Student: A phenylalanine stands out among the charged residues of one helix in our target, the regulatory protein RecX from Oscillospiraceae. A minibinder lies across it.

The target sequence: MRITDLSRTKRGRYAVSVEGQYLFSLHEEVFYTARLAVGMDLSVEELEALRRESDYKTAKERALRLLSARGYTAHQLKEKLSRYADEGASQAAVDRMEELGLVNDGDYAFCCARDLYNLKHYSPRRIEQELQRRGIPQDICREAAAQFDEEETQSQLEGVIRRKYLRYLGEEKGWNKTVGALSRLGYSYDQIKSAIRRVMEEEEAD

The starting binder: MEIEEIMEELEELQEESAEVFPGGDSRPVRNIKRRFRRLAIEALRSGGSEEEIDEVIQAFRRNFTRLLRRYIRRRRRRR

Here is the predicted structure of the unmutated complex.
């Protein structure tokens, strides 16, 4: 198949026409590396290889733009890239970001878990669910949530009760309201009951 | 940004990452990751050798992964 036209379409891309018809546009790096010229003959396989390489370069460039703004899980990034490249190129770009360390579900899960614990006061169980919702593999989610042991979790729960719910525990129906709120943070009923009892005993000690 | 400046900043960031104490929150870790991401983007725009850039980025990634593993192991030893 013979190249009949090569023209710059916009910054960073070149339109390739073969036998009088527009075929695709290429990322400029792929265009220059292949040393394309009008009148060159390329096989269907060679043209397809250029298209695939261009898709990969485009996905990679887009991935870097997305990652400059914020962190992503591998799943989140692949979903964002699906608008700009095929599934193979999107996956290859995500794999490359993982090789570079720019995407790491373990690092993401660890940091996100600490923020959820410290800022939202979620239990380790609720943290695990939130990480799974973001597409992180279950074993990684479980390991990230495990950074908070049972004693630490109990102390956090007692602290939240003391700071935010103590005044409600003296009111009619305040116990049910407090239990409901803490249950939504992912604490078990037994944890909540034990923590309320300990906090109330401390307050009664004078 | 020139490739040489980027390589110098990556070396400095590598030294800083070795000194990061992963204490009570994730801010220091997130800051290192953000600066690394910025430098990786600058490197891709610089026109330098992909192999040179990749080698330094991979070395930084390995050092950062080592830091995170140390923190996780420390927390688990309390069992």
């Amino acid at each position: 198949m013979r190249i009949t036209d090569l023209s710059r379409t916009k910054r960073g891309r070149y339109a390739v026409s073969v036998e009088g018809q527009y075929l695709f546009s290429l990322h400029e790096e792929v265009f220059y590396t292949a040393r394309l010229a009008v009148g060159m003959d390329l096989s269907v396989e060679e043209l397809e290889a250029l298209r695939r390489e261009s898709d990969y370069k485009t996905a990679k460039e887009r991935a870097l733009r997305l990652l400059s703004a914020r962190g992503y899980t591998a799943h989140q990034l692949k979903e964002k890239l699906s608008r700009y490249a095929d599934e193979g190129a999107s996956q290859a770009a995500v794999d490359r970001m993982e090789e570079l360390g720019l995407v790491n579900d373990g690092d993401y899960a660890f940091c996100c878990a600490r923020d959820l614990y410290n800022l939202k006061h979620y239990s380790p169980r609720r943290i695990e669910q939130e990480l799974q919702r973001r597409g992180i593999p279950q074993d990684i989610c479980r390991e990230a949530a495990a950074q908070f042991d049972e004693e630490e979790t109990q102390s956090q729960l007692e602290g939240v009760i003391r700071r935010k719910y103590l005044r409600y525990l003296g009111e009619e129906k305040g116990w049910n309201k407090t239990v409901g709120a803490l249950s939504r943070l992912g604490y078990s009923y037994d944890q909540i009951k034990s923590a309320i009892r300990r906090v109330m005993e401390e307050e009664e000690a004078d | 940004m020139e490739i040489e400046e980027i390589m110098e900043e990556l070396e400095e960031l590598q030294e800083e990452s070795a000194e990061v104490f992963p204490g009570g929150d994730s801010r220091p870790v997130r800051n290192i990751k953000r600066r690394f991401r910025r430098l990786a983007i600058e490197a891709l725009r610089s026109g330098g050798s992909e192999e040179e850039i990749d080698e330094v980025i991979q070395a930084f990634r390995r050092n950062f992964t080592r830091l995170l593993r140390r923190y996780i192991r420390r927390r688990r030893r309390r069992r």

Tutor: That is target F110. Every structure and effect here comes from computer prediction, with no binding measured. Each trial changes binder residues in the reference, the best design so far.

Student: I72 only grazes target E143. Does I72R reduce affinity?

Tutor: No, predicted affinity stays about level, so the reference stands. R72 merely brushes target F110, apparently adding little.

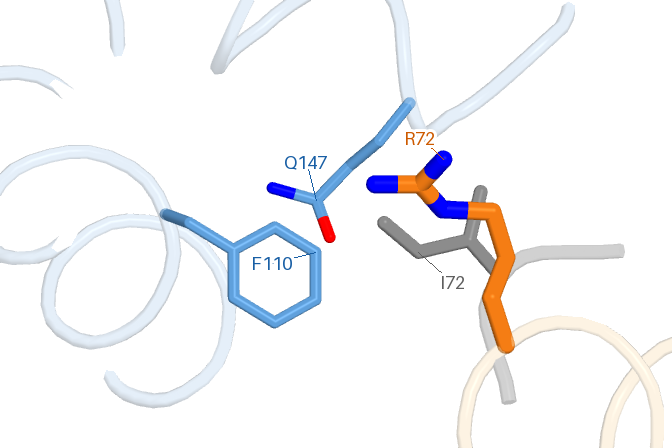
I72R near target F110 and Q147, with the old binder overlaid on the new pose (old side chain gray, new orange, target residues blue). In every panel, a dashed line is a polar contact in that particular model; a bond that most other predictions lack is treated as absent in the text.

Student: F36 rests on target L100 and L102, Q58 hydrogen-bonds to the backbone of target E99, and F64 meets target D107. Are F36Y, Q58I and F64H together favourable or unfavourable?

Tutor: Neither; they look neutral in the prediction and are not kept. Y36 hydrogen-bonds to target L100's backbone and H64 to target D107, but I58 loses contact. Gains and losses may cancel.

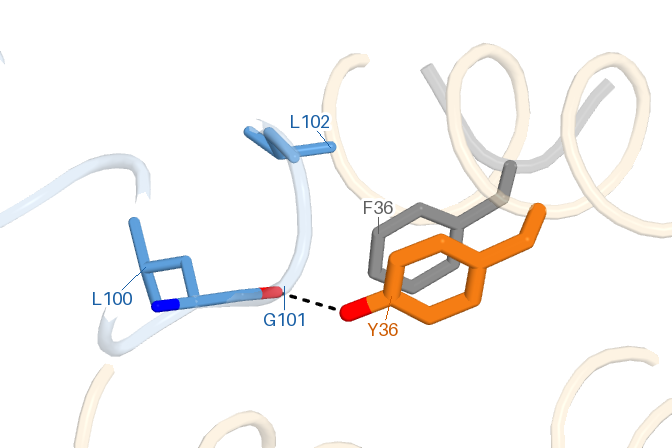
F36Y beside target L100, G101 and L102.

Student: I41 lies against target S68, while R61 bonds to target E99's backbone and contacts target L100 and G101. I41V with R61P: good idea or bad?

Tutor: Bad idea; predicted binding drops sharply, and no reliable complex emerges. Proline lacks the backbone NH a helix needs, so it probably disrupts helix 3.

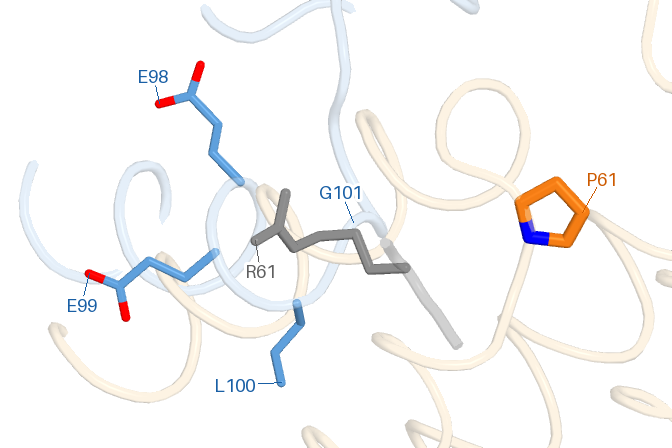
R61P overlaid on the earlier pose, near target E98 through G101.

Student: S26 touches target C111 and hydrogen-bonds to target D115, L44 grazes target L64, and E50 pairs with target K60. Do S26D, L44H and E50W strengthen or weaken the complex?

Tutor: They weaken it greatly in the prediction, leaving the binder's placement uncertain. D26 could repel target D115, and tryptophan cannot form a salt bridge, but no single change can be blamed.

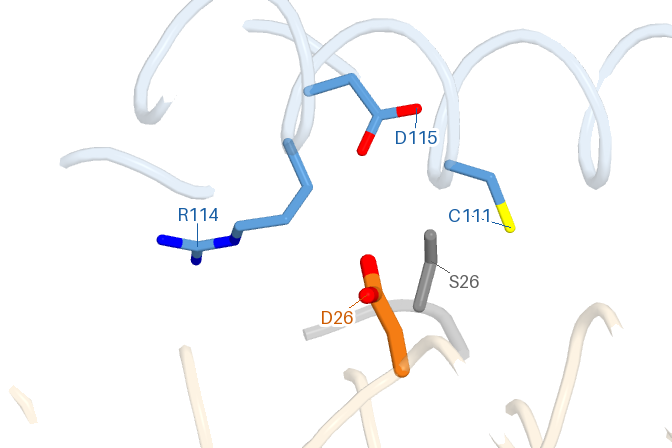
S26D with target C111, R114 and D115.

Student: G23 has no lasting contact, and I41 meets target S68. Would the G23A, I41S variant bind weaker or stronger?

Tutor: Probably neither; the predictions are roughly equal, so we keep the reference. A23 stays unengaged, while S41 packs against target L64 and hydrogen-bonds to its backbone, perhaps replacing what isoleucine supplied.

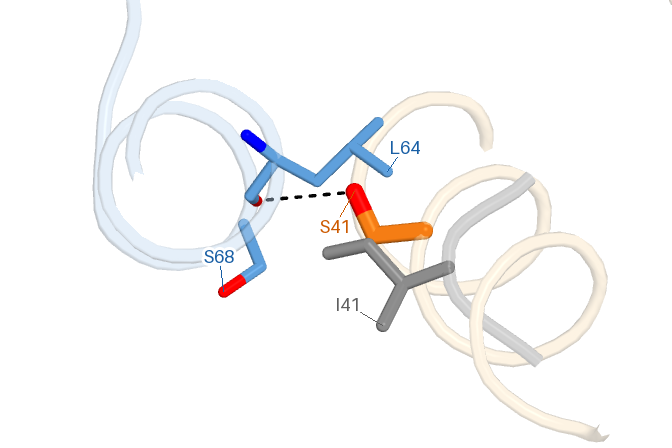
I41S beside target L64 and S68.

Student: F36 covers target L100 and L102. R37 touches target L67 and L102 and bonds to the former's backbone. Is the F36K, R37P variant a weaker or stronger partner?

Tutor: Far weaker, it appears, with no dependable pose predicted. A charge facing leucines and a proline within helix 2 are both plausible causes.

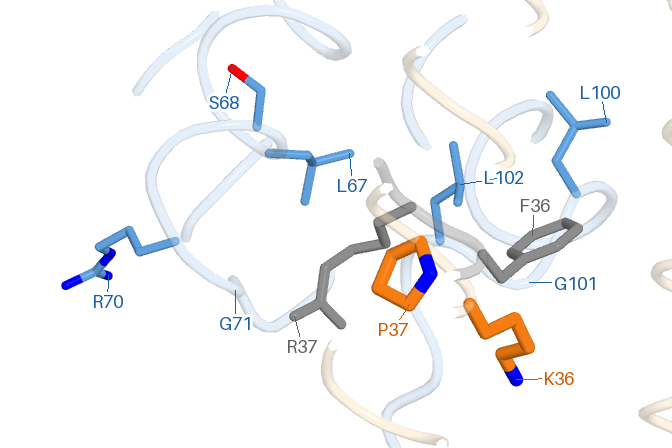
F36K and R37P with target L67, S68, R70, G71 and L100 through L102.

Student: K33 just brushes target D107. Does K33G reduce affinity?

Tutor: No, computed affinity hardly moves, and the reference stays. G33 has no stable contact, and a few other contacts disappear, suggesting that this lysine contributes little here.

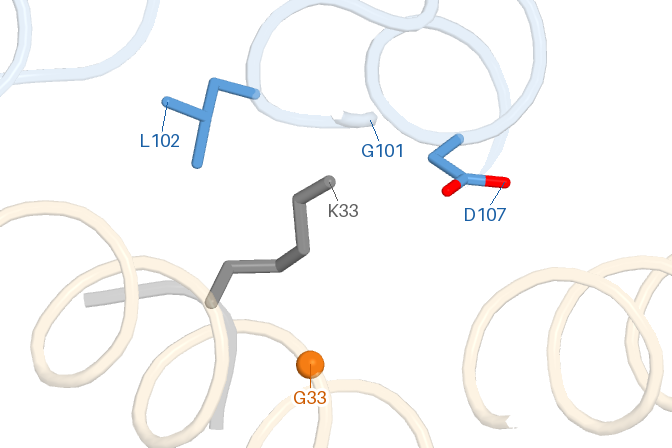
K33G near target G101, L102 and D107.

Student: Binder L67 has no regular contact, and I72 grazes target E143. Is L67W plus I72R favourable or unfavourable?

Tutor: Strongly favourable, by prediction, and this becomes the reference. R72 now rests against target E143, R37 bonds to target R70's backbone, and R45 reaches target L64. I72R alone was neutral, which points to the tryptophan or the combination. Yet W67 makes no steady contact, so the contacts leave the gain partly unexplained.

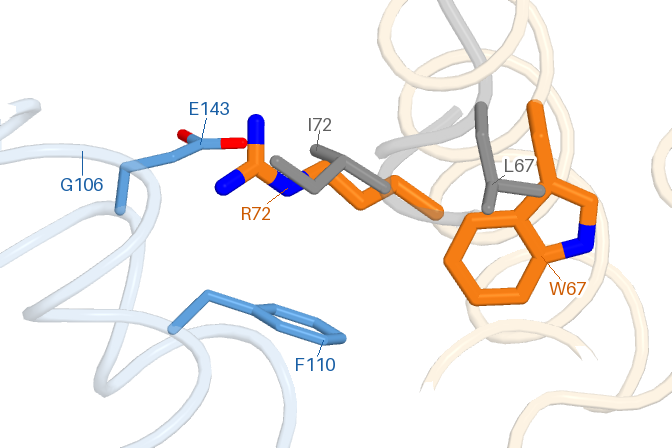
L67W and I72R with target G106, F110 and E143.

Student: I53 makes no lasting contact, D54 now lies on target L100, and R75 pairs with target E152. Are I53V, D54R and R75K a good idea or a bad one?

Tutor: A good idea; predicted affinity rises, and all three carry forward. V53 remains out of contact, and R54 still lies on target L100. K75 keeps the salt bridge and adds a hydrogen bond to target Q147's backbone. That may help, though the credit cannot be divided.

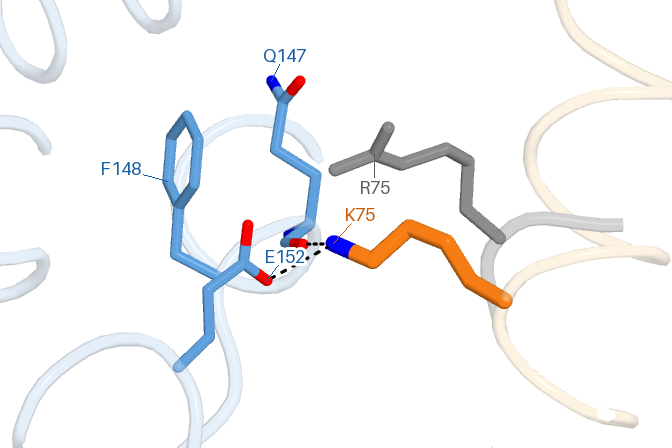
R75K with target Q147, F148 and E152.

Student: R30 forms a salt bridge with target D115, and I57 sits against target L100, G101 and L102. Do R30E and I57R strengthen or weaken the complex?

Tutor: They weaken the modelled complex severely. E30 loses the bridge and touches target C111. R57 bonds to target E99's backbone but leaves target L102. An acid likely suits the aspartate's neighbourhood poorly, as does a charge among leucines.

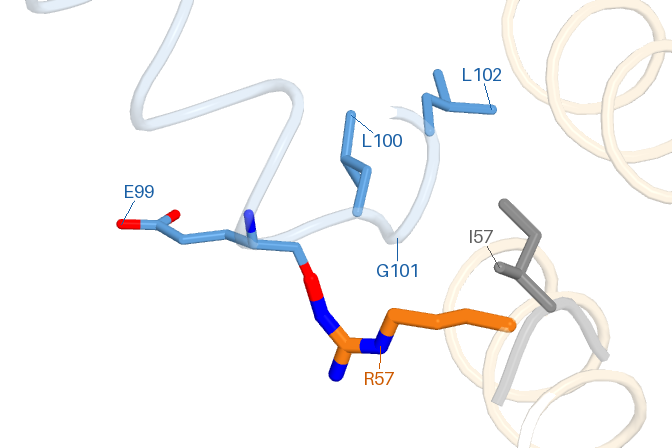
I57R against target E99 through L102.

Student: R61 now touches target G101 and pairs with target D107. Would R30E and I57R with R61S bind weaker or stronger than the reference?

Tutor: Much weaker, the prediction says. E30 sits near the like charge of target D115, R57 retains only target L100, and S61 disengages. Shortening R61 apparently does not rescue the other two changes.

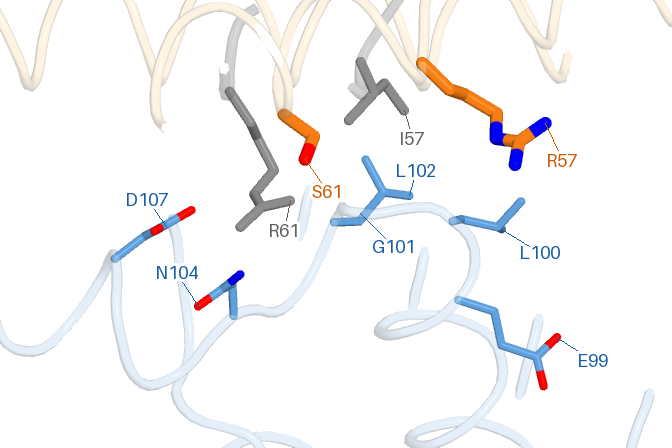
I57R and R61S near target E99 through L102, N104 and D107.

Student: L68 leans on target F110. Is the L68Q variant a weaker or stronger partner?

Tutor: Stronger, as modelled, and it becomes the reference. Q68 still leans on the ring, and W67 gains contact with target R114. Glutamine may preserve the packing while suiting the charged surroundings better.

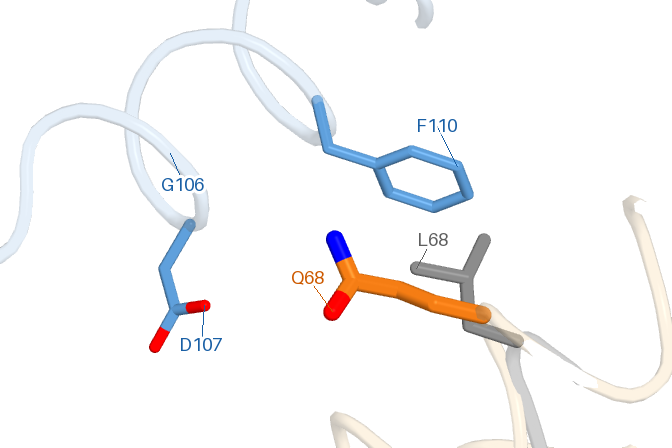
L68Q with target G106, D107 and F110.

Student: I41 now contacts target L64, L67, S68 and L102, and R61 still meets target G101 and D107. Do I41V and R61S reduce affinity?

Tutor: No, predicted affinity holds, and the reference is unchanged. V41 keeps all those neighbours, while S61 only skims target D107. That salt bridge seems dispensable, and proline looks more clearly like the earlier problem at 61.

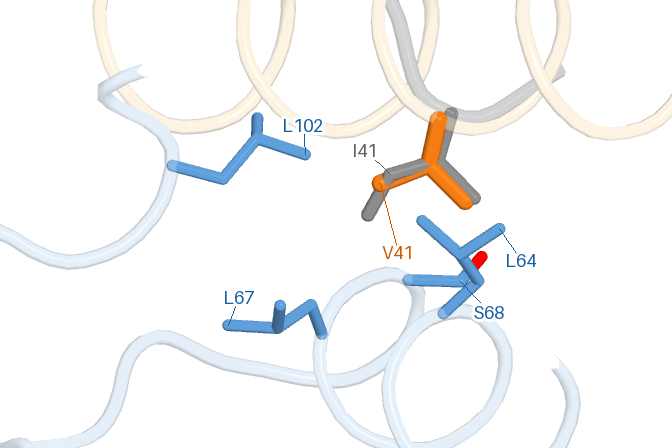
I41V among target L64, L67, S68 and L102.

Student: L44 lightly touches target L64, L100 and L102. Is L44V favourable or unfavourable?

Tutor: Very unfavourable in the prediction. V44 packs against target L64 alone, and R38, W67 and Y71 lose contacts elsewhere. The local contacts hardly explain so large a drop. Valine is shorter and less suited to helices, so it may alter how the binder sits.

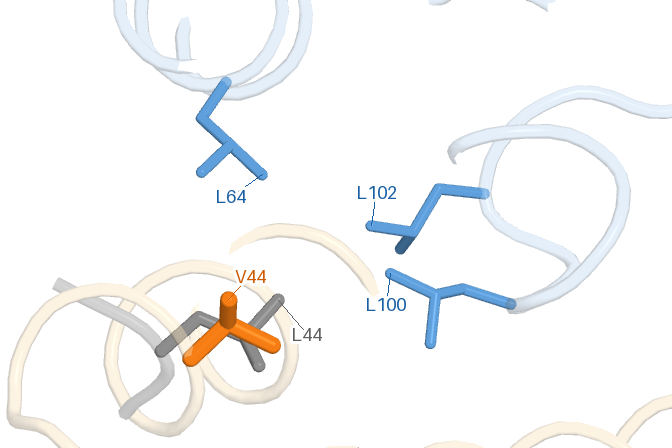
L44V near target L64, L100 and L102.

Student: I57 covers target L100 through L102, and Q58 bonds to target E99's backbone. I57R with Q58K: good idea or bad?

Tutor: Bad; expected binding falls steeply. R57 takes over the backbone bond but again misses target L102, and K58 disengages. Every variant with R57 fares poorly, which casts suspicion on it, though it never appears alone.

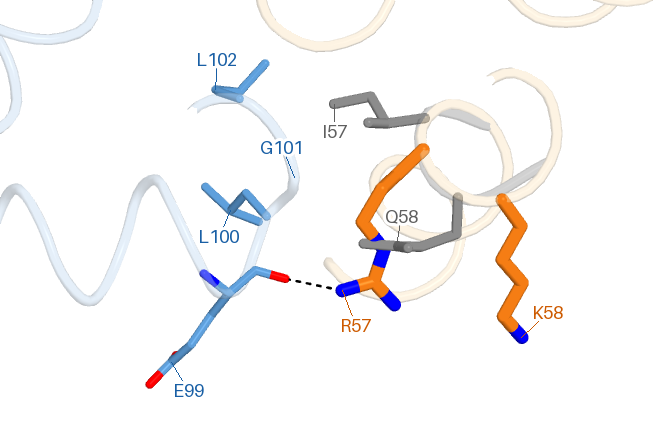
I57R and Q58K beside target E99 through L102.

Student: L44 and I57 both touch target L100 and L102. Do L44V and I57V strengthen or weaken the complex?

Tutor: They weaken it greatly, as computed. V44 meets only target L64, and V57 only target G101, so the leucine patch is probably less well covered. L44V is already costly alone, leaving the effect of I57V uncertain.

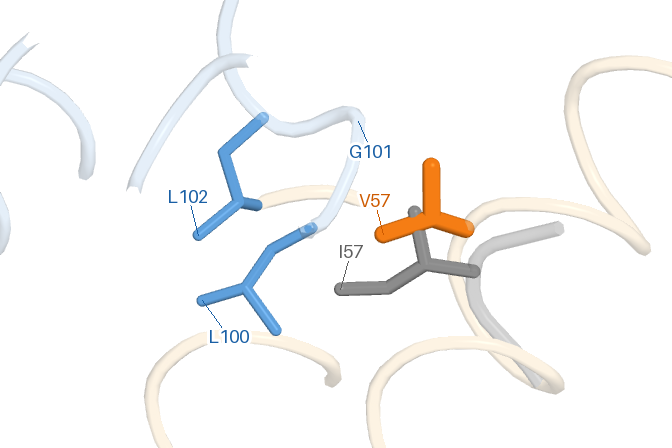
I57V with target L100, G101 and L102.

Student: Which design is best overall?

Tutor: The one carrying I53V, D54R, L67W, L68Q, I72R and R75K. It is predicted to bind far better than the start, with a confidently modelled interface.

Its sequence: MEIEEIMEELEELQEESAEVFPGGDSRPVRNIKRRFRRLAIEALRSGGSEEEVREVIQAFRRNFTRWQRRYRRRKRRRR

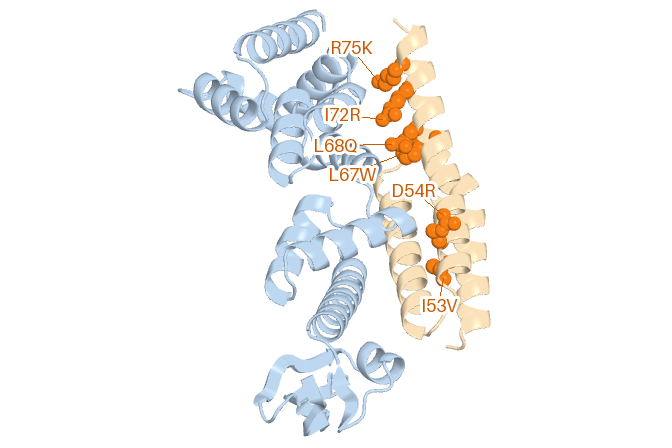
The final complex, target pale blue and binder pale orange, with changed side chains as orange spheres.

Student: So what does this target want from a binder?

Tutor: The predictions favor nonpolar side chains at the patch formed by target L64, L100 and L102, especially L44 and probably I57. Position 41 is more forgiving, tolerating valine or serine in the combinations tried. Around target F110, they favor F64, W67, Q68 and Y71, aromatic packing with one polar neighbour.

The target's acids are met by positive charges: R30 at D115, R72 at E143 and K75 at E152. Binder E50 pairs with target K60 and R96, and binder R37 holds the backbone of target L67.

Avoid valine at 44. Proline within the binding helices, arginine at 57 and acids facing target D115 also look unfavourable, though those appear only alongside other changes.